# Redesigning a nanobody against an Exiguobacterium acetyltransferase

The target is a GCN5-related N-acetyltransferase from Exiguobacterium.

Target sequence: MGTIFLRPYQLSDAEQLLELNVKNQLHFEYWMPVKPQANAYTLTKQQERIEQMMENSLSDRSYAFGVFLTENNQLIGDVSAVFVERFPAETCMIGYQLDREHNGKGIMAEAVRQAARILFETHQFHRLRAEVMPENIGSIRVLEKVGFRREGLAKKSLYINGAWEDFILFALLKEEFLFD

Starting nanobody, numbered sequentially along the chain: EVQLVESGGGLVQPGGSLRLSCAASGRTSYRQPEAWFRQAPGQEREFVAGIYLSDGSTLYADSVRGRFTNSRDNSKNTLYLQMNSLRAEDTAVYYCAAELLLRNVYNLGFWWEIYWGQGTLVTVSS

Co-folded model of the target and the binder:
Amino acid sequence: MGTIFLRPYQLSDAEQLLELNVKNQLHFEYWMPVKPQANAYTLTKQQERIEQMMENSLSDRSYAFGVFLTENNQLIGDVSAVFVERFPAETCMIGYQLDREHNGKGIMAEAVRQAARILFETHQFHRLRAEVMPENIGSIRVLEKVGFRREGLAKKSLYINGAWEDFILFALLKEEFLFD
Amino acid sequence: EVQLVESGGGLVQPGGSLRLSCAASGRTSYRQPEAWFRQAPGQEREFVAGIYLSDGSTLYADSVRGRFTNSRDNSKNTLYLQMNSLRAEDTAVYYCAAELLLRNVYNLGFWWEIYWGQGTLVTVSS
Repeated sequence: MGTIFLRPYQLSDAEQLLELNVKNQLHFEYWMPVKPQANAYTLTKQQERIEQMMENSLSDRSYAFGVFLTENNQLIGDVSAVFVERFPAETCMIGYQLDREHNGKGIMAEAVRQAARILFETHQFHRLRAEVMPENIGSIRVLEKVGFRREGLAKKSLYINGAWEDFILFALLKEEFLFD
Repeated sequence: EVQLVESGGGLVQPGGSLRLSCAASGRTSYRQPEAWFRQAPGQEREFVAGIYLSDGSTLYADSVRGRFTNSRDNSKNTLYLQMNSLRAEDTAVYYCAAELLLRNVYNLGFWWEIYWGQGTLVTVSS
């Protein structure tokens, strides 16, 4: 129906996940405060990651959804929910990444919206949160298009590439989400 | 780079006891070991015991429940496996593992990484 669909990772996705990560290695790694291991880009390591994501989902510790093109089932990114806190918070933090060739086409906003629907309806979260560097205008726009609200600024909260960086705090409540 | 170092393996008679240790080498304490696995010759690696850092709860494989105790000394960043009532089928190389959630702060991605130790051999034989 739409341009993309989301589903949990399966072990059969390991080759596509490897291709995605190798293709985007420099782009993804530059903004990681802690870098992946030297052997991170092997098929075996992708299988291990998928197995861990499946186990964490079964135990309600985290969730991850591959983002696939409807036309050819190509894996182009993912949306994840981490730091799951159940009663009395019922909150998680979302993150997302997209293949560089698919940036700027409204795809990530649609992926985040689809993930939010799953998290609110299937997993019964009350609140989703996200953290974005102020200079990351693209991610700010993605979150605002989905309906996230700014709730504050975490000053100098994370050390990255030689500096302590600020993060804008965003949240979306289930009652604020437009399920249409 | 984080490395996990297991120690305490050796030869022990059936019914005996052995205590394994796993320490993270290097400077980072947020890459703490949390699980034990083992691999016998010709077999796939199997889960033995784990401890969840978030709430401290422990899990054991059915084959070791009641005989093995997984514990942690947070001040030393060290995971221990106390193995009692050892049996021949416990013979294996024992590995510790740490799970770390890596983060891409610009694209907002999250990346699970599993770190494995080199292993320590436990032989249970008469």

Every structure here is modelled, and every effect on binding is predicted from those models rather than measured.

## The rim and the CDR3 loop

Round 1 makes Y30R+L100I in the nanobody. Tyr30, in CDR1, has no lasting contact, and Leu100, in CDR3, only grazes the target's Val34. The pair is predicted to leave the binder neither more nor less potent. Neither new side chain settles against the target, so these positions probably contribute little, and the starting design stays.

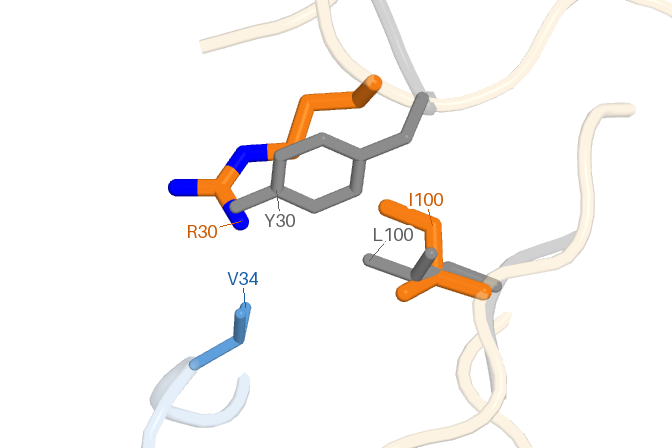
Y30R+L100I near Val34, with old side chains in gray, new ones in orange and target residues in blue. Each close-up shows one of several predicted models, with close polar atoms joined by dashes; the discussion ignores those that don't recur across predictions.

Round 2 tries L102Y+Y106R+N107F+L108P in CDR3. Leu102 rests on the target's Met32, Val34 and Pro36, Tyr106 on Trp31 and Asn136, and Asn107 hydrogen-bonds to His27. Leu108 pairs backbones with the target's Tyr96. Versus the starting design, this variant is predicted to be a far weaker binder. It has no reliable placement on the target, but proline is one suspect, since it lacks the amide hydrogen that backbone pairing can require.

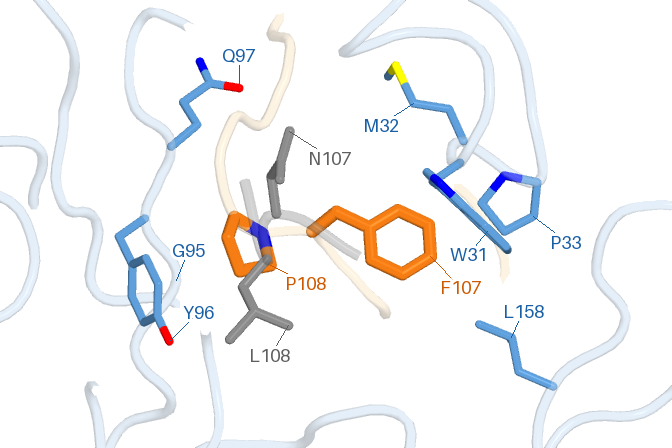
N107F and L108P laid onto the earlier pose, near the target's Trp31, Tyr96 and Gln97.

Round 3 is Y52L+F110W. Tyr52, in CDR2, leans on and hydrogen-bonds to the target's Arg61, while Phe110 lies against its Val82, Met93 and Gly95. This variant is predicted to bind less tightly than the best design so far. Its position is uncertain: tryptophan could be too bulky for that strand surface, or leucine a poor substitute for a ring beside Arg61.

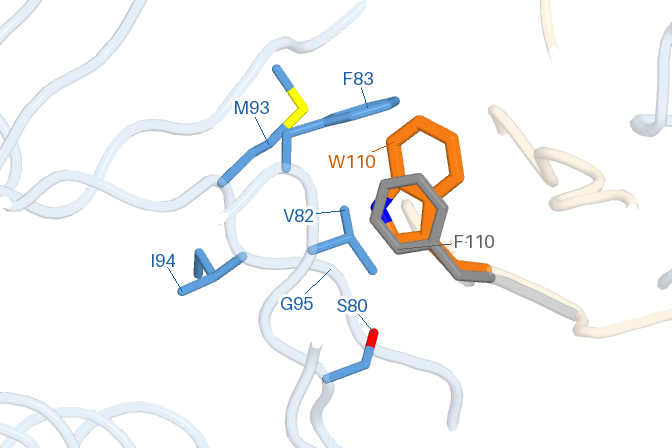
F110W with the target's Val82, Phe83, Met93 and Gly95.

Round 4 combines Y30F+R103H+F110L+W111I. Besides Tyr30 and Phe110, it changes Arg103, which forms a salt bridge with the target's Glu131, and Trp111, which nestles among its Asn21, Met32, Pro36, Tyr41 and Arg49. Once these are made, the binder is expected to grip much more loosely. No dependable complex emerges. Shrinking two aromatics plausibly leaves cavities, and mostly neutral histidine would struggle to keep the salt bridge.

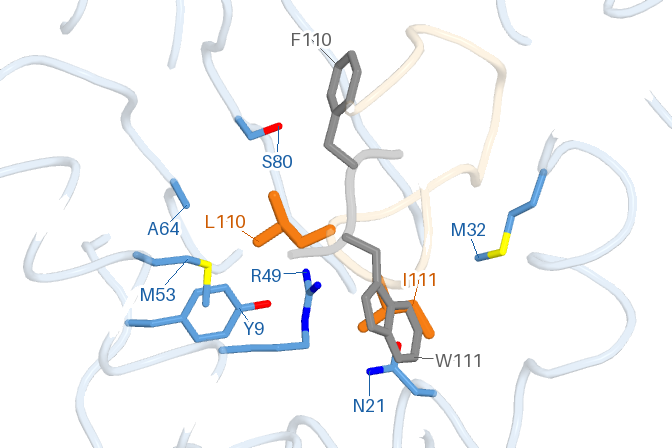
W111I and F110L with the target's Asn21, Met32, Arg49 and Ser80.

Round 5 brings N104W+W111Q+E113H+Y115H. Alongside Trp111, it replaces Asn104, which hydrogen-bonds to the backbone of the target's Phe28, and Glu113, which engages its Gln37 and Arg49. Tyr115 also touches that Gln37. Predicted binding afterward is sharply reduced. The model cannot place this variant with confidence, and the loss could come from disrupted polar contacts, the missing Trp111 ring, or both.

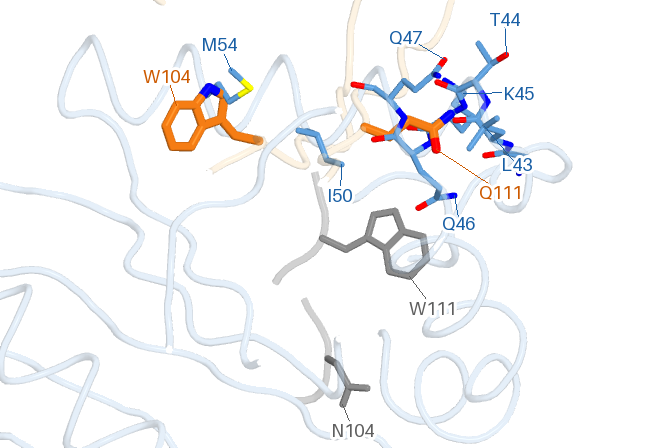
N104W and W111Q laid onto the earlier pose, with the target's Lys45, Gln46 and Ile50.

In round 6, Y106G+L108I+W112F+E113D alters Tyr106, Glu113, Leu108, whose side chain meets the target's Tyr96 and Val132, and Trp112, which lies on its Met53. The modelled interface binds worse, and its geometry is unresolved. Glycine may loosen the loop, while the shorter aspartate may fall short of the target's Gln37 and Arg49.

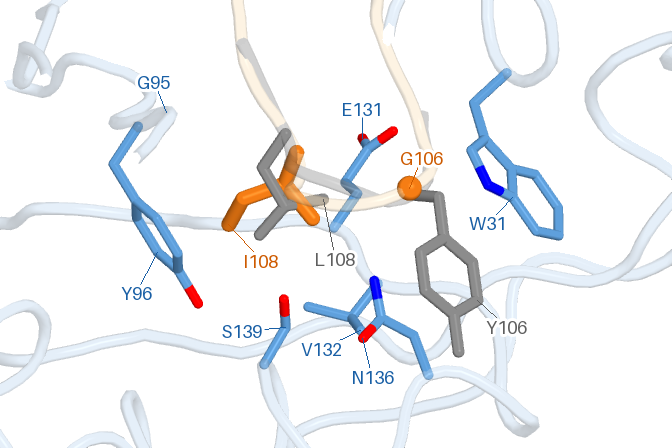
L108I and Y106G with the target's Trp31, Tyr96, Val132 and Asn136.

Round 7, L108W+W111Y, enlarges the residue beside the target's Tyr96 and shrinks the one beside its Met32 and Tyr41. This renders the binder far less potent in the prediction, with no trustworthy pose. Tryptophan may crowd the backbone pairing at 108, or tyrosine may underfill the space at 111.

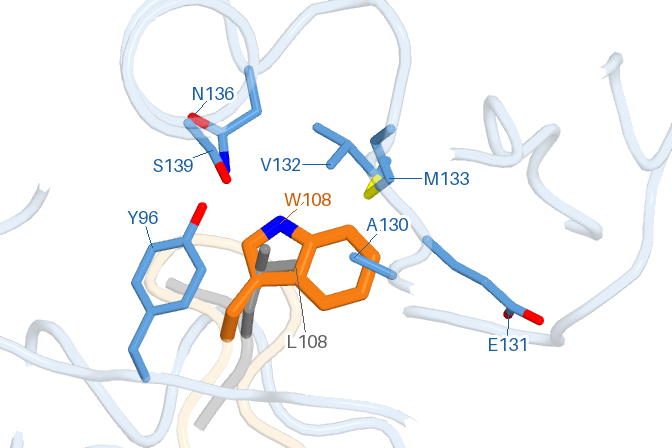
L108W with the target's Tyr96, Glu131 and Val132.

## Polar contacts and the hollow beside the target's Met32

Round 8 tests Y52R+E99L+Y106R+E113D. Glu99 hydrogen-bonds to the target's Gln52 and Asn56, and the other three residues meet its Arg61, Trp31 and Arg49, respectively. Against the best design so far, this variant is expected to be the weaker binder. Its contacts cannot be read reliably, but leucine cannot make Glu99's side-chain hydrogen bonds, and arginine at 52 would face a like charge.

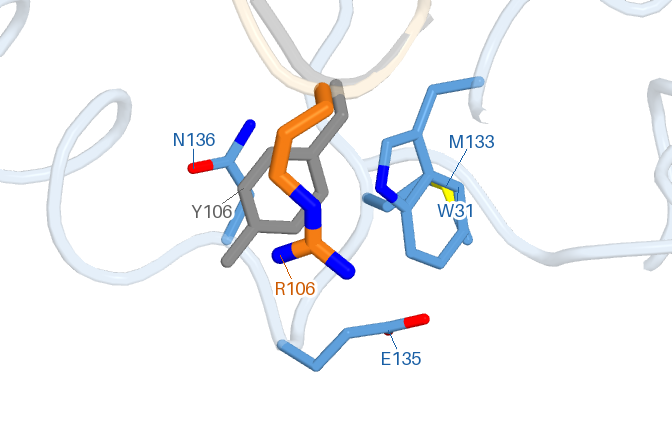
Y106R with the target's Trp31, Glu135 and Asn136.

Round 9 pairs N107E+W111I. Asn107 touches the target's His27 and Gln97, and Trp111 occupies the hollow beside its Met32. This variant is predicted to bind far less tightly, and it finds no convincing position. Each replacement of Trp111 has accompanied a large predicted loss, suggesting that its broad ring matters, although it is never changed alone.

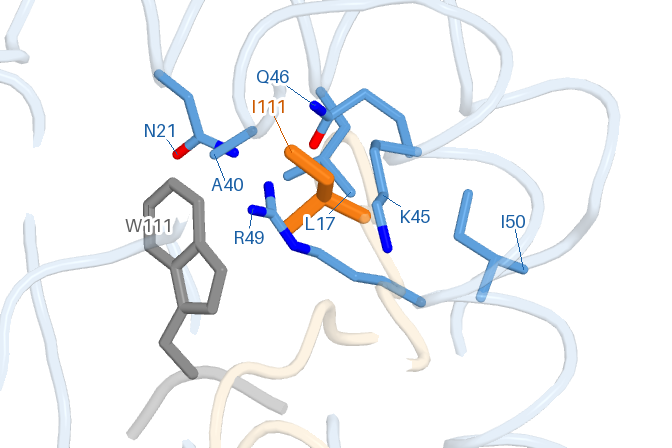
W111I laid onto the earlier pose, near the target's Asn21, Ala40 and Arg49.

Round 10 makes Y30F+E99I+L102R+N107D. Tyr30 has no firm partner, Glu99 and Asn107 bond to the target's Gln52 and His27, and Leu102 covers the patch around its Val34. With these substitutions, the binder should grip much more loosely, according to the model. The pose is uncertain, but a charge on that hydrophobic patch is one plausible cost.

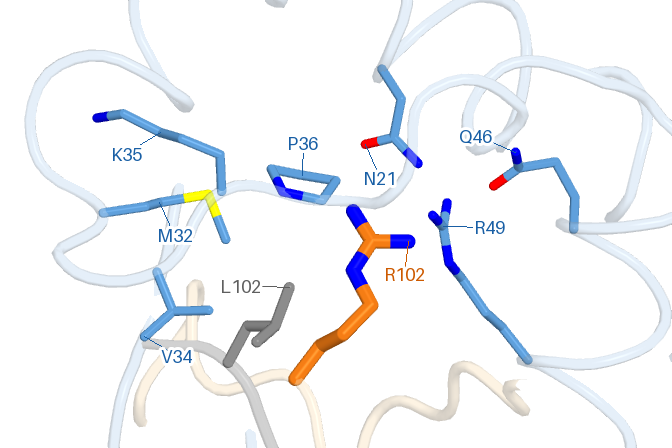
L102R laid onto the earlier pose, with the target's Met32, Val34 and Pro36.

Round 11, Y52Q+W111R, replaces two aromatics that each lie against a target arginine, Arg61 and Arg49 respectively. Computed binding is greatly reduced, and the model offers no settled complex. Flat rings often sit well against arginine, whereas arginine at 111 would probably fill the hollow poorly and repel the target's Arg49.

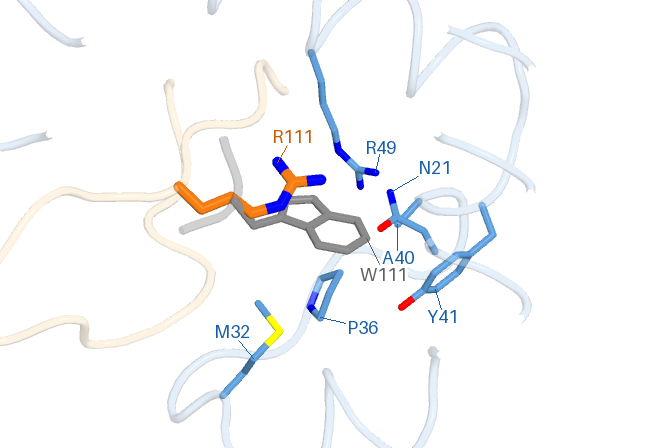
W111R laid onto the earlier pose, among the target's Met32, Pro36, Tyr41 and Arg49.

Round 12 tries Y52I+Y106E, removing the rings beside the target's Arg61 and Trp31. For this variant, the interface is predicted to bind worse, and its arrangement is unclear. Isoleucine offers the target's Arg61 no flat face, and glutamate may be unwelcome near its Glu135.

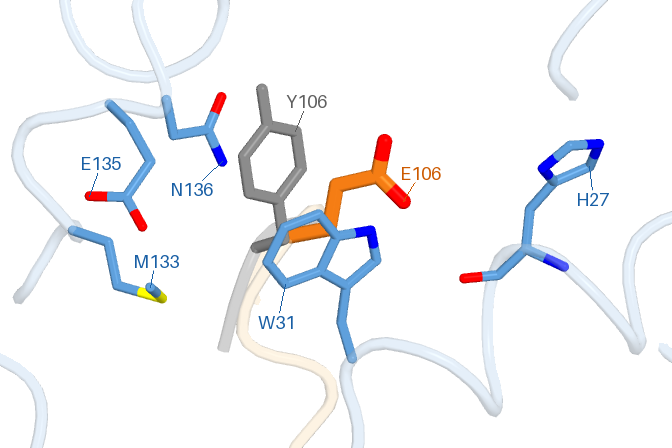
Y106E with the target's Trp31, Glu135 and Asn136.

## Hydrophobic packing along CDR3

Round 13 is F110L+Y115A, trimming the side chains on the target's Met93 and Gln37. The pair is expected to render the binder far less potent, and no clear binding mode remains. Both larger and smaller replacements of Phe110 have now accompanied losses, hinting at a close fit, though alanine at 115 could also contribute.

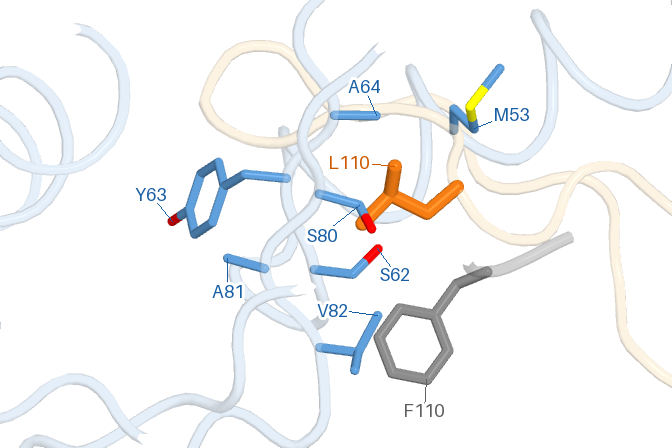
F110L laid onto the earlier pose, with the target's Ala64, Ser80 and Val82.

Round 14, L102V+Y106V, shortens the residues against the target's Pro36 and Trp31. Versus the best design so far, this is predicted to be a much weaker binder. Without a secure pose the cause is a guess, but valine may not reach either surface, and its branching near the backbone could distort the loop.

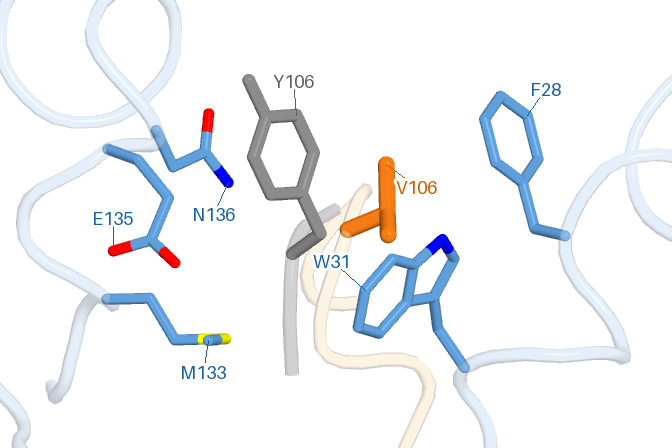
Y106V with the target's Trp31, Met133 and Asn136.

## CDR1, CDR2 and the base of CDR3

Round 15 combines Y52R+N104R+E113D+Y115P. The old residues meet the target's Arg61, Phe28, Arg49 and Gln37, respectively. This variant is expected to bind far less tightly, and its placement is doubtful. Arginine may be too large for Asn104's niche, and proline could bend the base of CDR3. The starting design remains the best design so far.

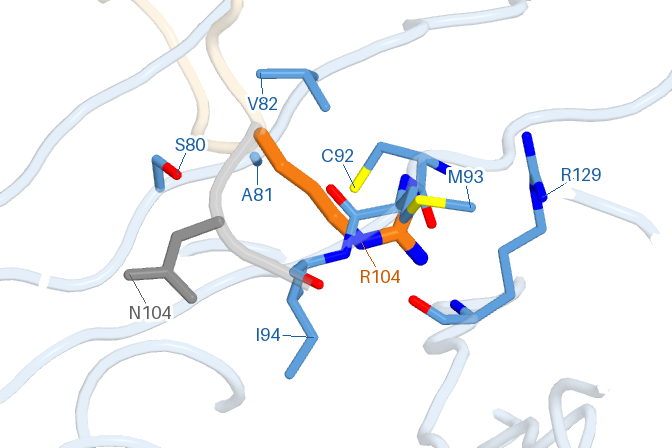
N104R laid onto the earlier pose, with the target's Val82, Met93 and Arg129.

Round 16 makes R31I+S57T+Y106R+I114R. The binder's Arg31 and Ser57 have no stable contacts, and Tyr106 touches the target's Trp31 and Asn136. Ile114 rests on the target's Glu48 and Gln52, with backbone hydrogen bonds to its Gln37 and Lys45. Once these are made, the binder is predicted to grip more tightly, and all four are carried forward.

The binder's Ile31 and Thr57 still make no lasting contact. Arg106 stays against the target's Trp31 and keeps the backbone bond to Asn136, while Arg114 retains its backbone bonds and the contact with Glu48. Val105 now also touches the target's Met133, and Trp112 its Gln52 and Asn56. Both arginines sit near target glutamates, so charge matching may help, although no single substitution can be credited. Y106R also appears in rounds 2 and 8, whose losses may therefore stem from its companions.

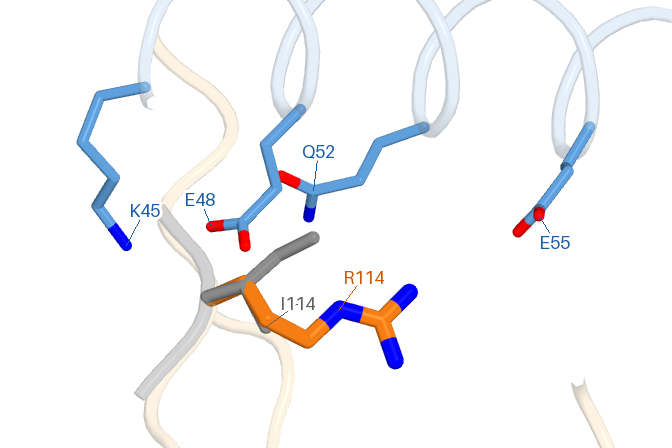
I114R with the target's Lys45, Glu48, Gln52 and Glu55.

Round 17 adds P33K+Y52W. The binder's Pro33, in CDR1, has no regular partner, and Tyr52 now simply leans on the target's Arg61. Predicted binding is greatly improved, making this the best design so far.

Lys33 forms a salt bridge with the target's Glu55, and Trp52 spreads across its Asn56 and Arg61. The binder's Asp55 gains a salt bridge to that arginine, and Thr57 a hydrogen bond. The binder's Glu99 comes close to the target's Glu55, a repulsion that Lys33 may soften. A broad ring at 52 plausibly helps organize this patch, consistent with the earlier losses when non-aromatic residues stood there, but the two substitutions share the credit.

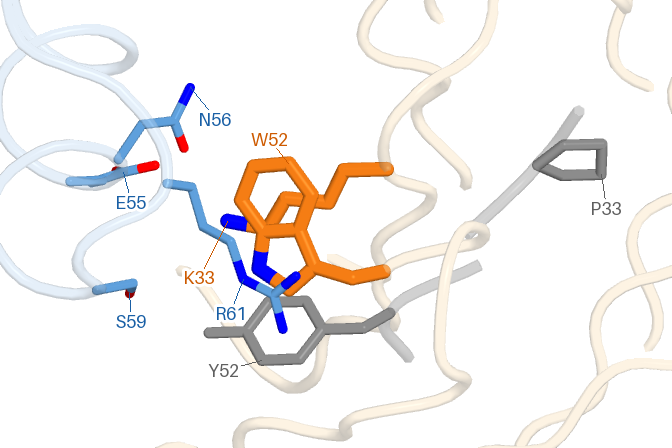
Y52W and P33K with the target's Glu55, Asn56, Ser59 and Arg61.

Round 18 tries R27K+Y115V. Arg27, in CDR1, touches the target's Val34, and Tyr115 its Gln37. The modelled interface binds about the same, so neither substitution is kept. Lys27 preserves its contact, while Val115 only brushes Gln37. Trp112 picks up the target's Ser62 and Arg114 a backbone bond to Gln52, but Phe110 loses Phe83 and Glu113 its salt bridge to Arg49. These shifts may cancel, and a ring at 115 appears dispensable.

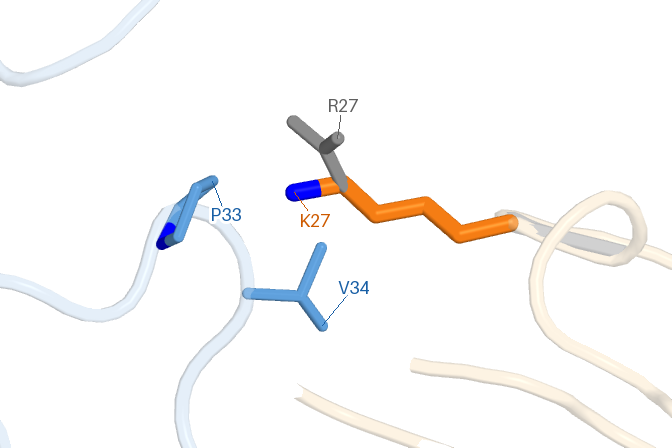
R27K with the target's Pro33 and Val34.

## What this target wants

The best design overall comes from round 17. It carries R31I+P33K+Y52W+S57T+Y106R+I114R and is predicted to bind far better than the start, with a confidently modelled interface.

Final sequence: EVQLVESGGGLVQPGGSLRLSCAASGRTSYIQKEAWFRQAPGQEREFVAGIWLSDGTTLYADSVRGRFTNSRDNSKNTLYLQMNSLRAEDTAVYYCAAELLLRNVRNLGFWWERYWGQGTLVTVSS

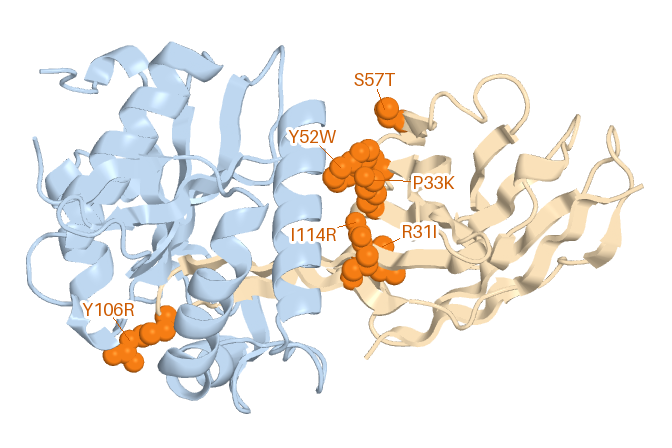
The final complex, with the target pale blue, the binder pale orange and side chains that differ from the start as orange spheres.

The predictions favor preserving the CDR3 core: tryptophan at 111 in the hollow by the target's Met32 and Tyr41, phenylalanine at 110 over its strands, and leucine at 102 on its hydrophobic loop. Leu108 and Gly109 pair backbones with the target's Tyr96, while compact Asn104 and Asn107, along with Arg103 and Glu113, supply polar contacts. These preferences are inferred from grouped substitutions.

Around that core, the models favor tryptophan at 52 with Asp55 and Thr57 around the target's Arg61, lysine at 33 facing its Glu55, and arginine at 106 and 114 near acidic surface. Positions 27, 30, 100 and 115 tolerate at least some change. The predictions argue against resizing the core aromatics, putting charge at 102 or 111, introducing proline into CDR3, shortening Glu113, or giving up the ring at 52.